Q: What is the starting design, and how does it sit on its target?

The target is a DUF2846 domain-containing protein from Paraburkholderia: MAVATISVAACGATPAERVPFRAVPAERIVKAGYTEPGGGKIAVDVRRERTDNVVVRFRDVLVYVDGERVTDLMNGEYVVFFLSPGVHRLAVSTQFDPVRELQFLVTADPRYTNRASVTFKPDHRVELRRVAQ

The binder is a nanobody, numbered sequentially: QVQLQESGGGLVQAGGSLRLSCAASERLSSSSTSGWFRQAPGREREFLAQIKWSGGRAYYAESVKDRTTISRDNAKNTVYLEMNNLNADDTGIYFCAAFDKERSDTYPPSTYWGQGTQVTVSS

Here is the predicted structure of the unmutated complex.
Amino acid sequence: MAVATISVAACGATPAERVPFRAVPAERIVKAGYTEPGGGKIAVDVRRERTDNVVVRFRDVLVYVDGERVTDLMNGEYVVFFLSPGVHRLAVSTQFDPVRELQFLVTADPRYTNRASVTFKPDHRVELRRVAQ
Amino acid sequence: QVQLQESGGGLVQAGGSLRLSCAASERLSSSSTSGWFRQAPGREREFLAQIKWSGGRAYYAESVKDRTTISRDNAKNTVYLEMNNLNADDTGIYFCAAFDKERSDTYPPSTYWGQGTQVTVSS
Repeated sequence: MAVATISVAACGATPAERVPFRAVPAERIVKAGYTEPGGGKIAVDVRRERTDNVVVRFRDVLVYVDGERVTDLMNGEYVVFFLSPGVHRLAVSTQFDPVRELQFLVTADPRYTNRASVTFKPDHRVELRRVAQ
Repeated sequence: QVQLQESGGGLVQAGGSLRLSCAASERLSSSSTSGWFRQAPGREREFLAQIKWSGGRAYYAESVKDRTTISRDNAKNTVYLEMNNLNADDTGIYFCAAFDKERSDTYPPSTYWGQGTQVTVSS
């Protein structure tokens, strides 16, 4: 069922216009060590929600982990990081937005998801939020 | 460090037009994006327009798109903003900004901002 998959909007999603997110191509991962599984690392999914707003859909969303730029996200893309358990600094910026940073607890605790969502406010400012369980 | 210098502000009659320039002190790469913002007294800074240096593709805030043009001259390292049919709500300090992706490897990344130029629209 679509609700049971972590990458797909649930069965209750808007049925007519749902478009799957696309993975960031490997050539846009500019810093090694963040997208390779293993060693007790936990998958952390960061995705940029689709928008039709032409001002923001074409902005670069730069994605940082612990102060390092790892990749960017285009409209409707996601990236999966593999991070050690513990608090990480997960951040985004654009050409014109200052960094928005979360203190993001990466955890195996099933009460929490390891997912973050990137959106834009109506005033065109970028937003980064942890997705609730 | 890239410095941006706005010029062309001043007093403008309602119904008139403005043309602002933003010269960069260093050459910006083709991966750069420039933009224009403004800030009226007591309000937050407002996005107006952006342009990519490669290809010149421009995007505008909906509120001004019908009367606003952003352009660039790569040879002069300069970005322009033209806005027509001005009214009192257009009064404010106009800022240019630039972001060069080739210089974005630091944390936090550097967006370069000019000091701003005042535009005052009189009736």

A: The binder's T33, F37, Q50, A97 and T111 gather around F96 in a target loop. Its F47 and Y59 meet the target's helical V55 and F58, while CDR3 reaches across strands bearing L62, Y64 and R69. All structures and outcomes here are computed, not measured.

Q: The first trial is G35N, in CDR1, where the glycine just grazes target F96. Does it favour binding or disfavour it?

A: It strongly disfavours predicted binding, and no reliable pose emerges. There may be no room for a side chain so near F96.

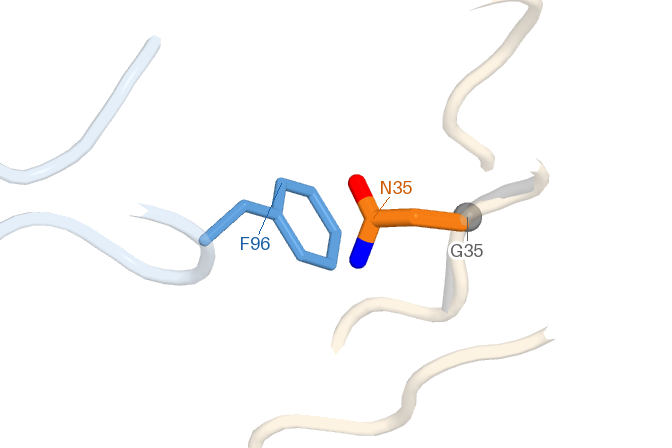
G35N overlaid on the earlier pose near target F96, with the old residue gray, the new orange and the target blue. The close-ups each come from a single predicted structure, whose polar contacts are dashed; the description keeps to bonds found in a majority of the models.

Q: CDR1's S34 brushes target F96, and CDR3's S104 brushes target R69. Should I expect S34L+S104W to leave binding intact, or change it?

A: Expect a change, much for the worse. The pose becomes uncertain. Added bulk could be responsible, but this pair cannot show at which position.

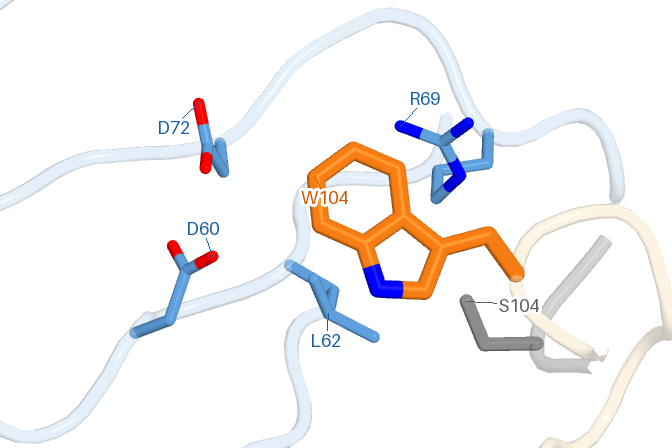
S104W with target D60, L62, R69 and D72.

Q: Does S104H, at that same serine near target R69, enhance binding?

A: No, predicted binding is about unaltered. Histidine finds no lasting contact, so it probably adds little. The starting design remains the current lead.

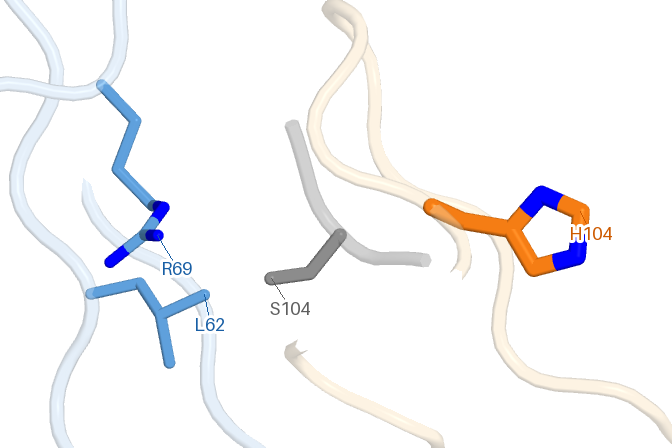
S104H with target L62 and R69.

Q: CDR2's Y59 rests on target F58, and CDR3's P109 on target Y64 and V99. Does Y59F+P109L favour binding or disfavour it?

A: Disfavours it, by prediction. Phenylalanine still meets F58, but leucine holds no steady contact, and new backbone hydrogen bonds nearby don't compensate. Losing the proline's packing is plausibly the cost, though neither mutation is isolated.

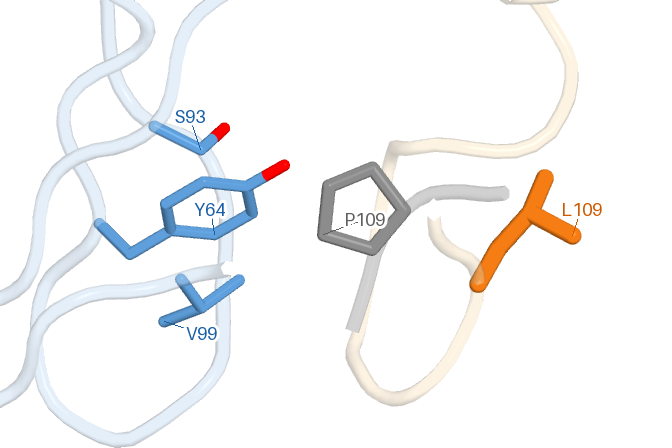
P109L with target Y64, S93 and V99.

Q: D105, in CDR3, forms a salt bridge with target R69. Should I expect D105W to leave binding intact, or change it?

A: Expect a change for the better, making this the current lead. Tryptophan lies against target V30 and R69, and the backbones of binder K101 and S104 gain hydrogen bonds to R69. A broad ring can cover both valine and the flat face of arginine, which may be worth more than an exposed charge pair.

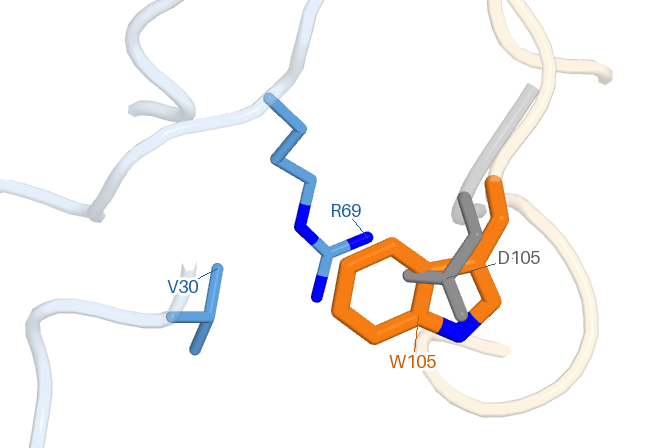
D105W with target V30 and R69.

Q: Y59 leans on target F58, and S104's backbone now bonds to target R69. Does Y59I+S104D enhance binding?

A: Yes, it enhances predicted binding, and both mutations join D105W in the current lead. Isoleucine touches target V55 as well as F58, and binder W105 reaches target L62, while D104 has no stable partner. A branched hydrophobic side chain may fit the helical patch better, but the credit cannot be divided.

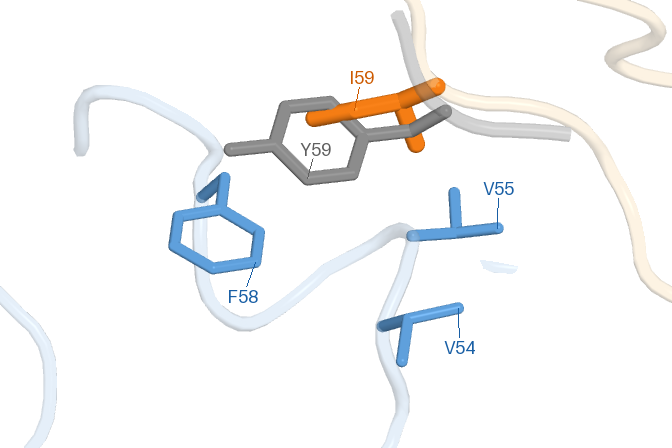
Y59I with target V54, V55 and F58.

Q: CDR2's R57 lies against target F58, and CDR3's F99 against target L62 and Q95. Does R57S+F99H favour binding or disfavour it?

A: The prediction disfavours it. Serine loses hold of F58, and histidine keeps Q95 but not L62. Each gives up a hydrophobic partner, so either could be responsible.

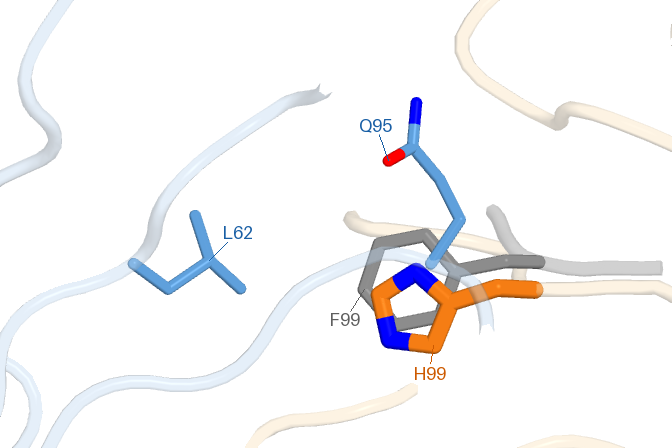
F99H with target L62 and Q95.

Q: W105 now covers target V30, L62, Y64, R69, T71 and D72, with a backbone hydrogen bond to R69. Should I expect W105D to leave binding intact, or change it?

A: Expect a change for the worse. The restored aspartate scarcely reaches R69, and binder T106 loses its backbone bond to target Y64. This supports the idea that the site rewards broad coverage.

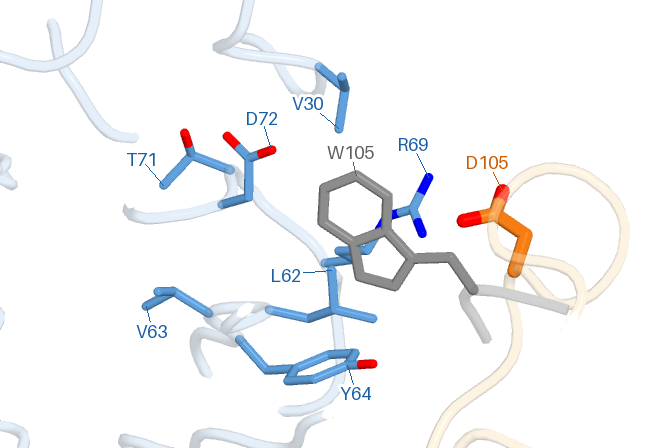
W105D with target V30, L62, Y64, R69, T71 and D72.

Q: K101, in CDR3, makes salt bridges with target D60 and D72. Does K101R enhance binding?

A: No, modelled binding hardly moves. Arginine keeps both bridges, suggesting that either long, positive side chain suits this acidic pair. The current lead keeps lysine.

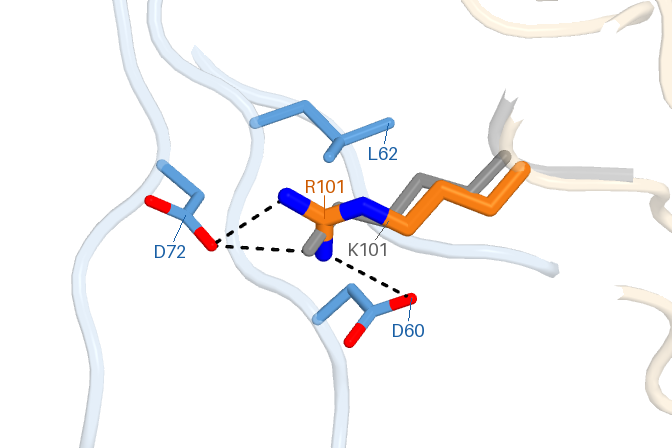
K101R with target D60, L62 and D72.

Q: Does F99H alone, replacing the ring against target L62 and Q95, favour binding or disfavour it?

A: It disfavours predicted binding, even with binder R57 in place. Again histidine meets Q95 and misses L62. The smaller, more polar ring seems a poorer partner for leucine.

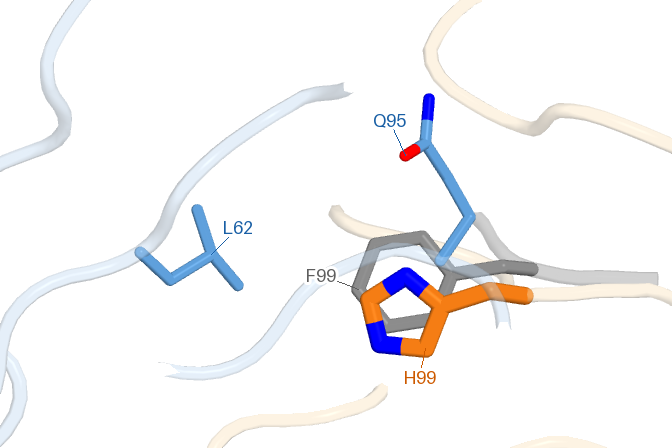
F99H alone, with target L62 and Q95.

Q: Should I expect F99N, at the same contact with target L62 and Q95, to leave binding intact, or change it?

A: Expect it to be far worse. Asparagine retains only Q95. Binder W105 also slips off L62, and binder K101 loses its bridge to target D72, so phenylalanine may help seat its CDR3 neighbours.

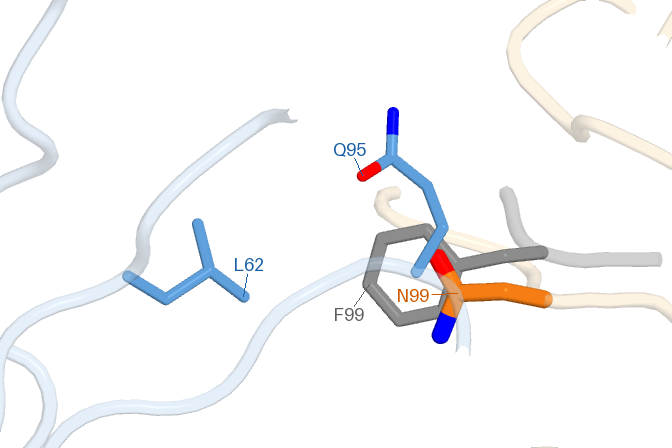
F99N with target L62 and Q95.

Q: Q50, in CDR2, hydrogen-bonds to target R59 and sits against target F96. Does Q50K enhance binding?

A: No, it sharply reduces predicted binding, leaving no trustworthy pose. Lysine cannot accept a hydrogen bond from arginine, and would presumably bring a repelling charge beside it.

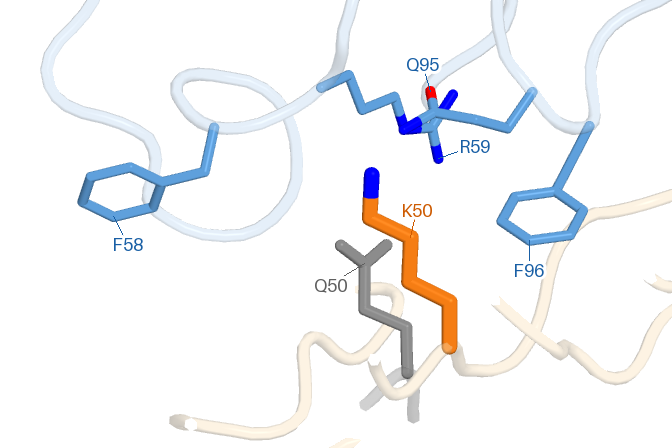
Q50K with target F58, R59, Q95 and F96.

Q: S34 only skims target F96. Does S34L by itself favour binding or disfavour it?

A: Neither, it seems from the prediction, and it is not kept. Leucine also just skims F96. That points to S104W, or the combination, in the earlier S34L+S104W result, although the background has since changed.

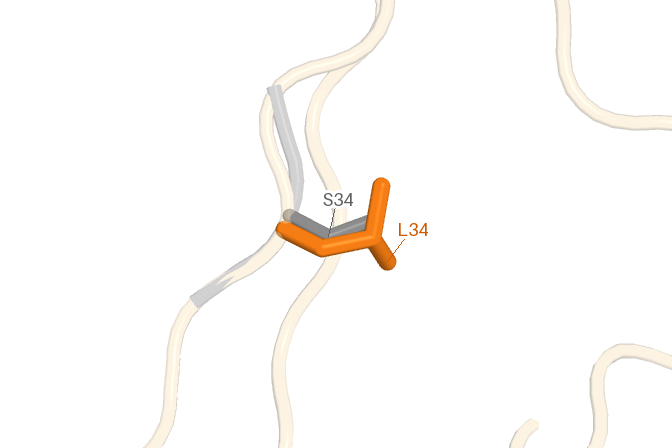
S34L, with no target residue near enough to be drawn.

Q: F99 contacts target L62 and Q95, and CDR3's T111 hydrogen-bonds to that glutamine's backbone. Should I expect F99D+T111P to leave binding intact, or change it?

A: Expect a large change for the worse. Aspartate loses L62, and binder K101 lets go of target D72. Proline touches target F96 but cannot donate a hydrogen bond. The pattern resembles F99N, though both mutations could contribute.

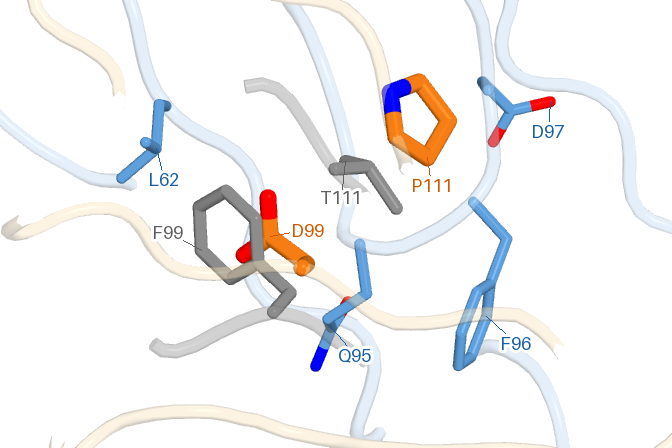
F99D+T111P with target L62, Q95, F96 and D97.

Q: T106, in CDR3, bonds through its backbone to target Y64. Does T106H enhance binding?

A: No, predicted binding is essentially unchanged, so threonine stays. Histidine makes only glancing contact with target Y64 and R69. The backbone bond is no longer evident, and the contacts don't explain why that costs so little.

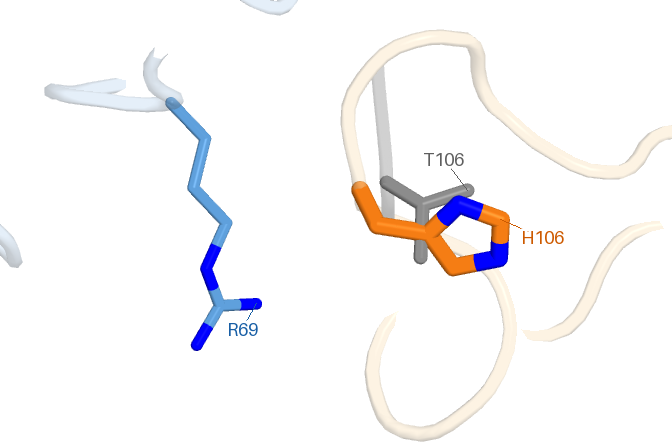
T106H with target R69.

Q: P109 now nestles against target Y64 and S93. Does P109R favour binding or disfavour it?

A: It heavily disfavours modelled binding. Arginine only brushes target L62, Y64 and V99, and binder W105 loses L62. As with leucine earlier, the close packing disappears, suggesting that proline's compact, rigid ring both fits here and shapes the loop.

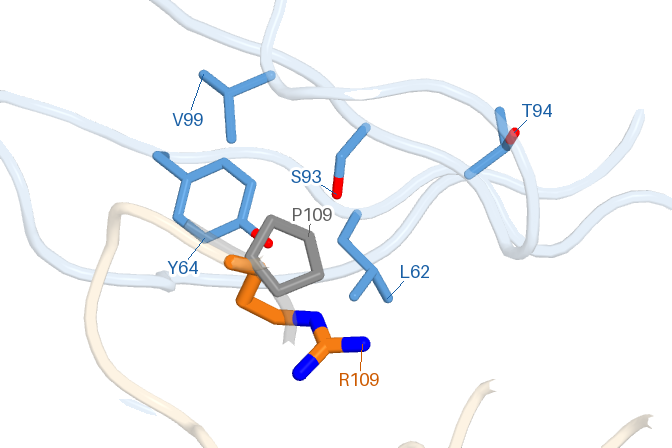
P109R with target L62, Y64, S93, T94 and V99.

Q: I59 touches target V55 and F58, while W105 spans the patch around target R69. Should I expect I59F+W105R to leave binding intact, or change it?

A: Expect it to be much worse. Phenylalanine keeps only F58. Arginine keeps just target V30 and R69, and places its positive charge near the latter's. Repulsion and lost coverage are likely causes, but the two mutations are not separated.

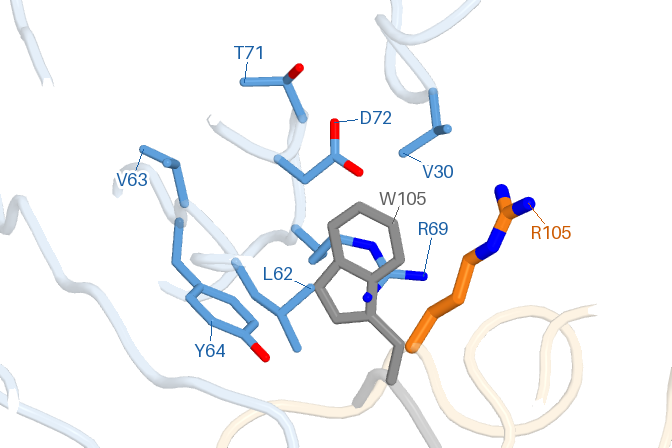
W105R with target V30, L62, Y64, R69, T71 and D72.

Q: In CDR3, Y107 lies on target Y64, G67 and V99 and hydrogen-bonds to target R89 and E101, while P108 grazes V99. Does Y107I+P108L enhance binding?

A: No, it greatly reduces predicted binding. Isoleucine makes no consistent contact, and leucine still only grazes V99. Losing tyrosine's ring and hydroxyl probably matters, though removing the proline may also loosen the loop.

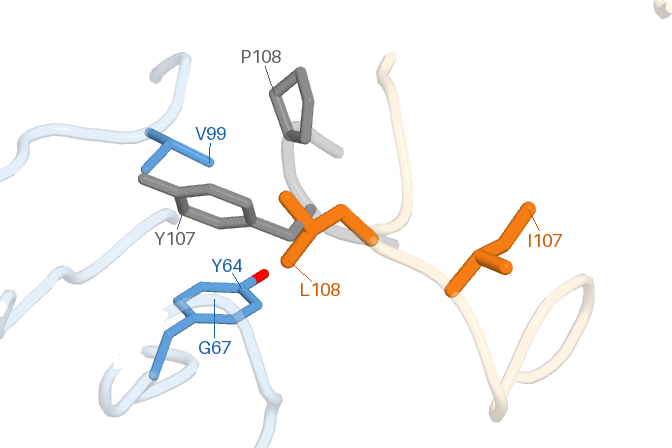
Y107I+P108L with target Y64, G67 and V99, the old binder overlaid on the new pose.

Q: Which design is best overall?

A: The one carrying Y59I+S104D+D105W. It is predicted to bind far better than the start, with a confidently modelled interface.

Its sequence is: QVQLQESGGGLVQAGGSLRLSCAASERLSSSSTSGWFRQAPGREREFLAQIKWSGGRAIYAESVKDRTTISRDNAKNTVYLEMNNLNADDTGIYFCAAFDKERDWTYPPSTYWGQGTQVTVSS

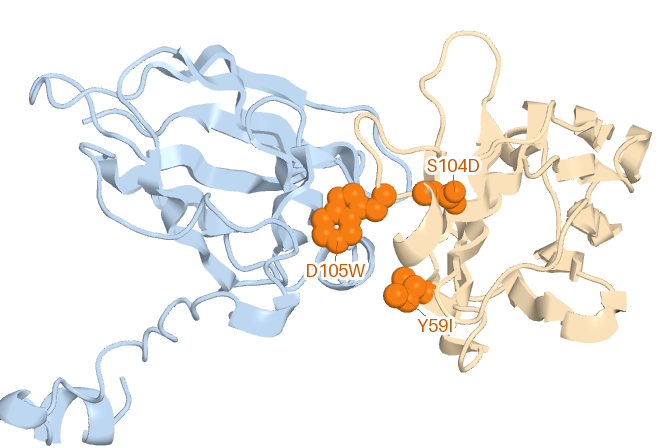
The final complex, with the target pale blue, the binder pale orange and side chains that differ from the start as orange spheres.

Q: What does this target want from a binder?

A: The predictions favour broad hydrophobic coverage supported by a few well-matched polar contacts. In the binder's CDR3, that means tryptophan at 105 over target V30, L62 and R69, phenylalanine at 99 against target L62, and lysine or arginine at 101 facing target D60 and D72. They also favour keeping binder Y107 and P109 against target Y64, though the evidence for Y107 comes from a paired mutation.

Around target F96, they favour glycine at binder position 35 and glutamine at 50, which also bonds to target R59. Isoleucine at binder position 59 appears to suit target V55 and F58, although it arrives together with S104D. Binder positions 34, 104 and 106 tolerate some substitution.

The predictions argue against polar replacements for binder F99, a charged residue in place of W105, asparagine at 35, lysine at 50 and arginine at 109.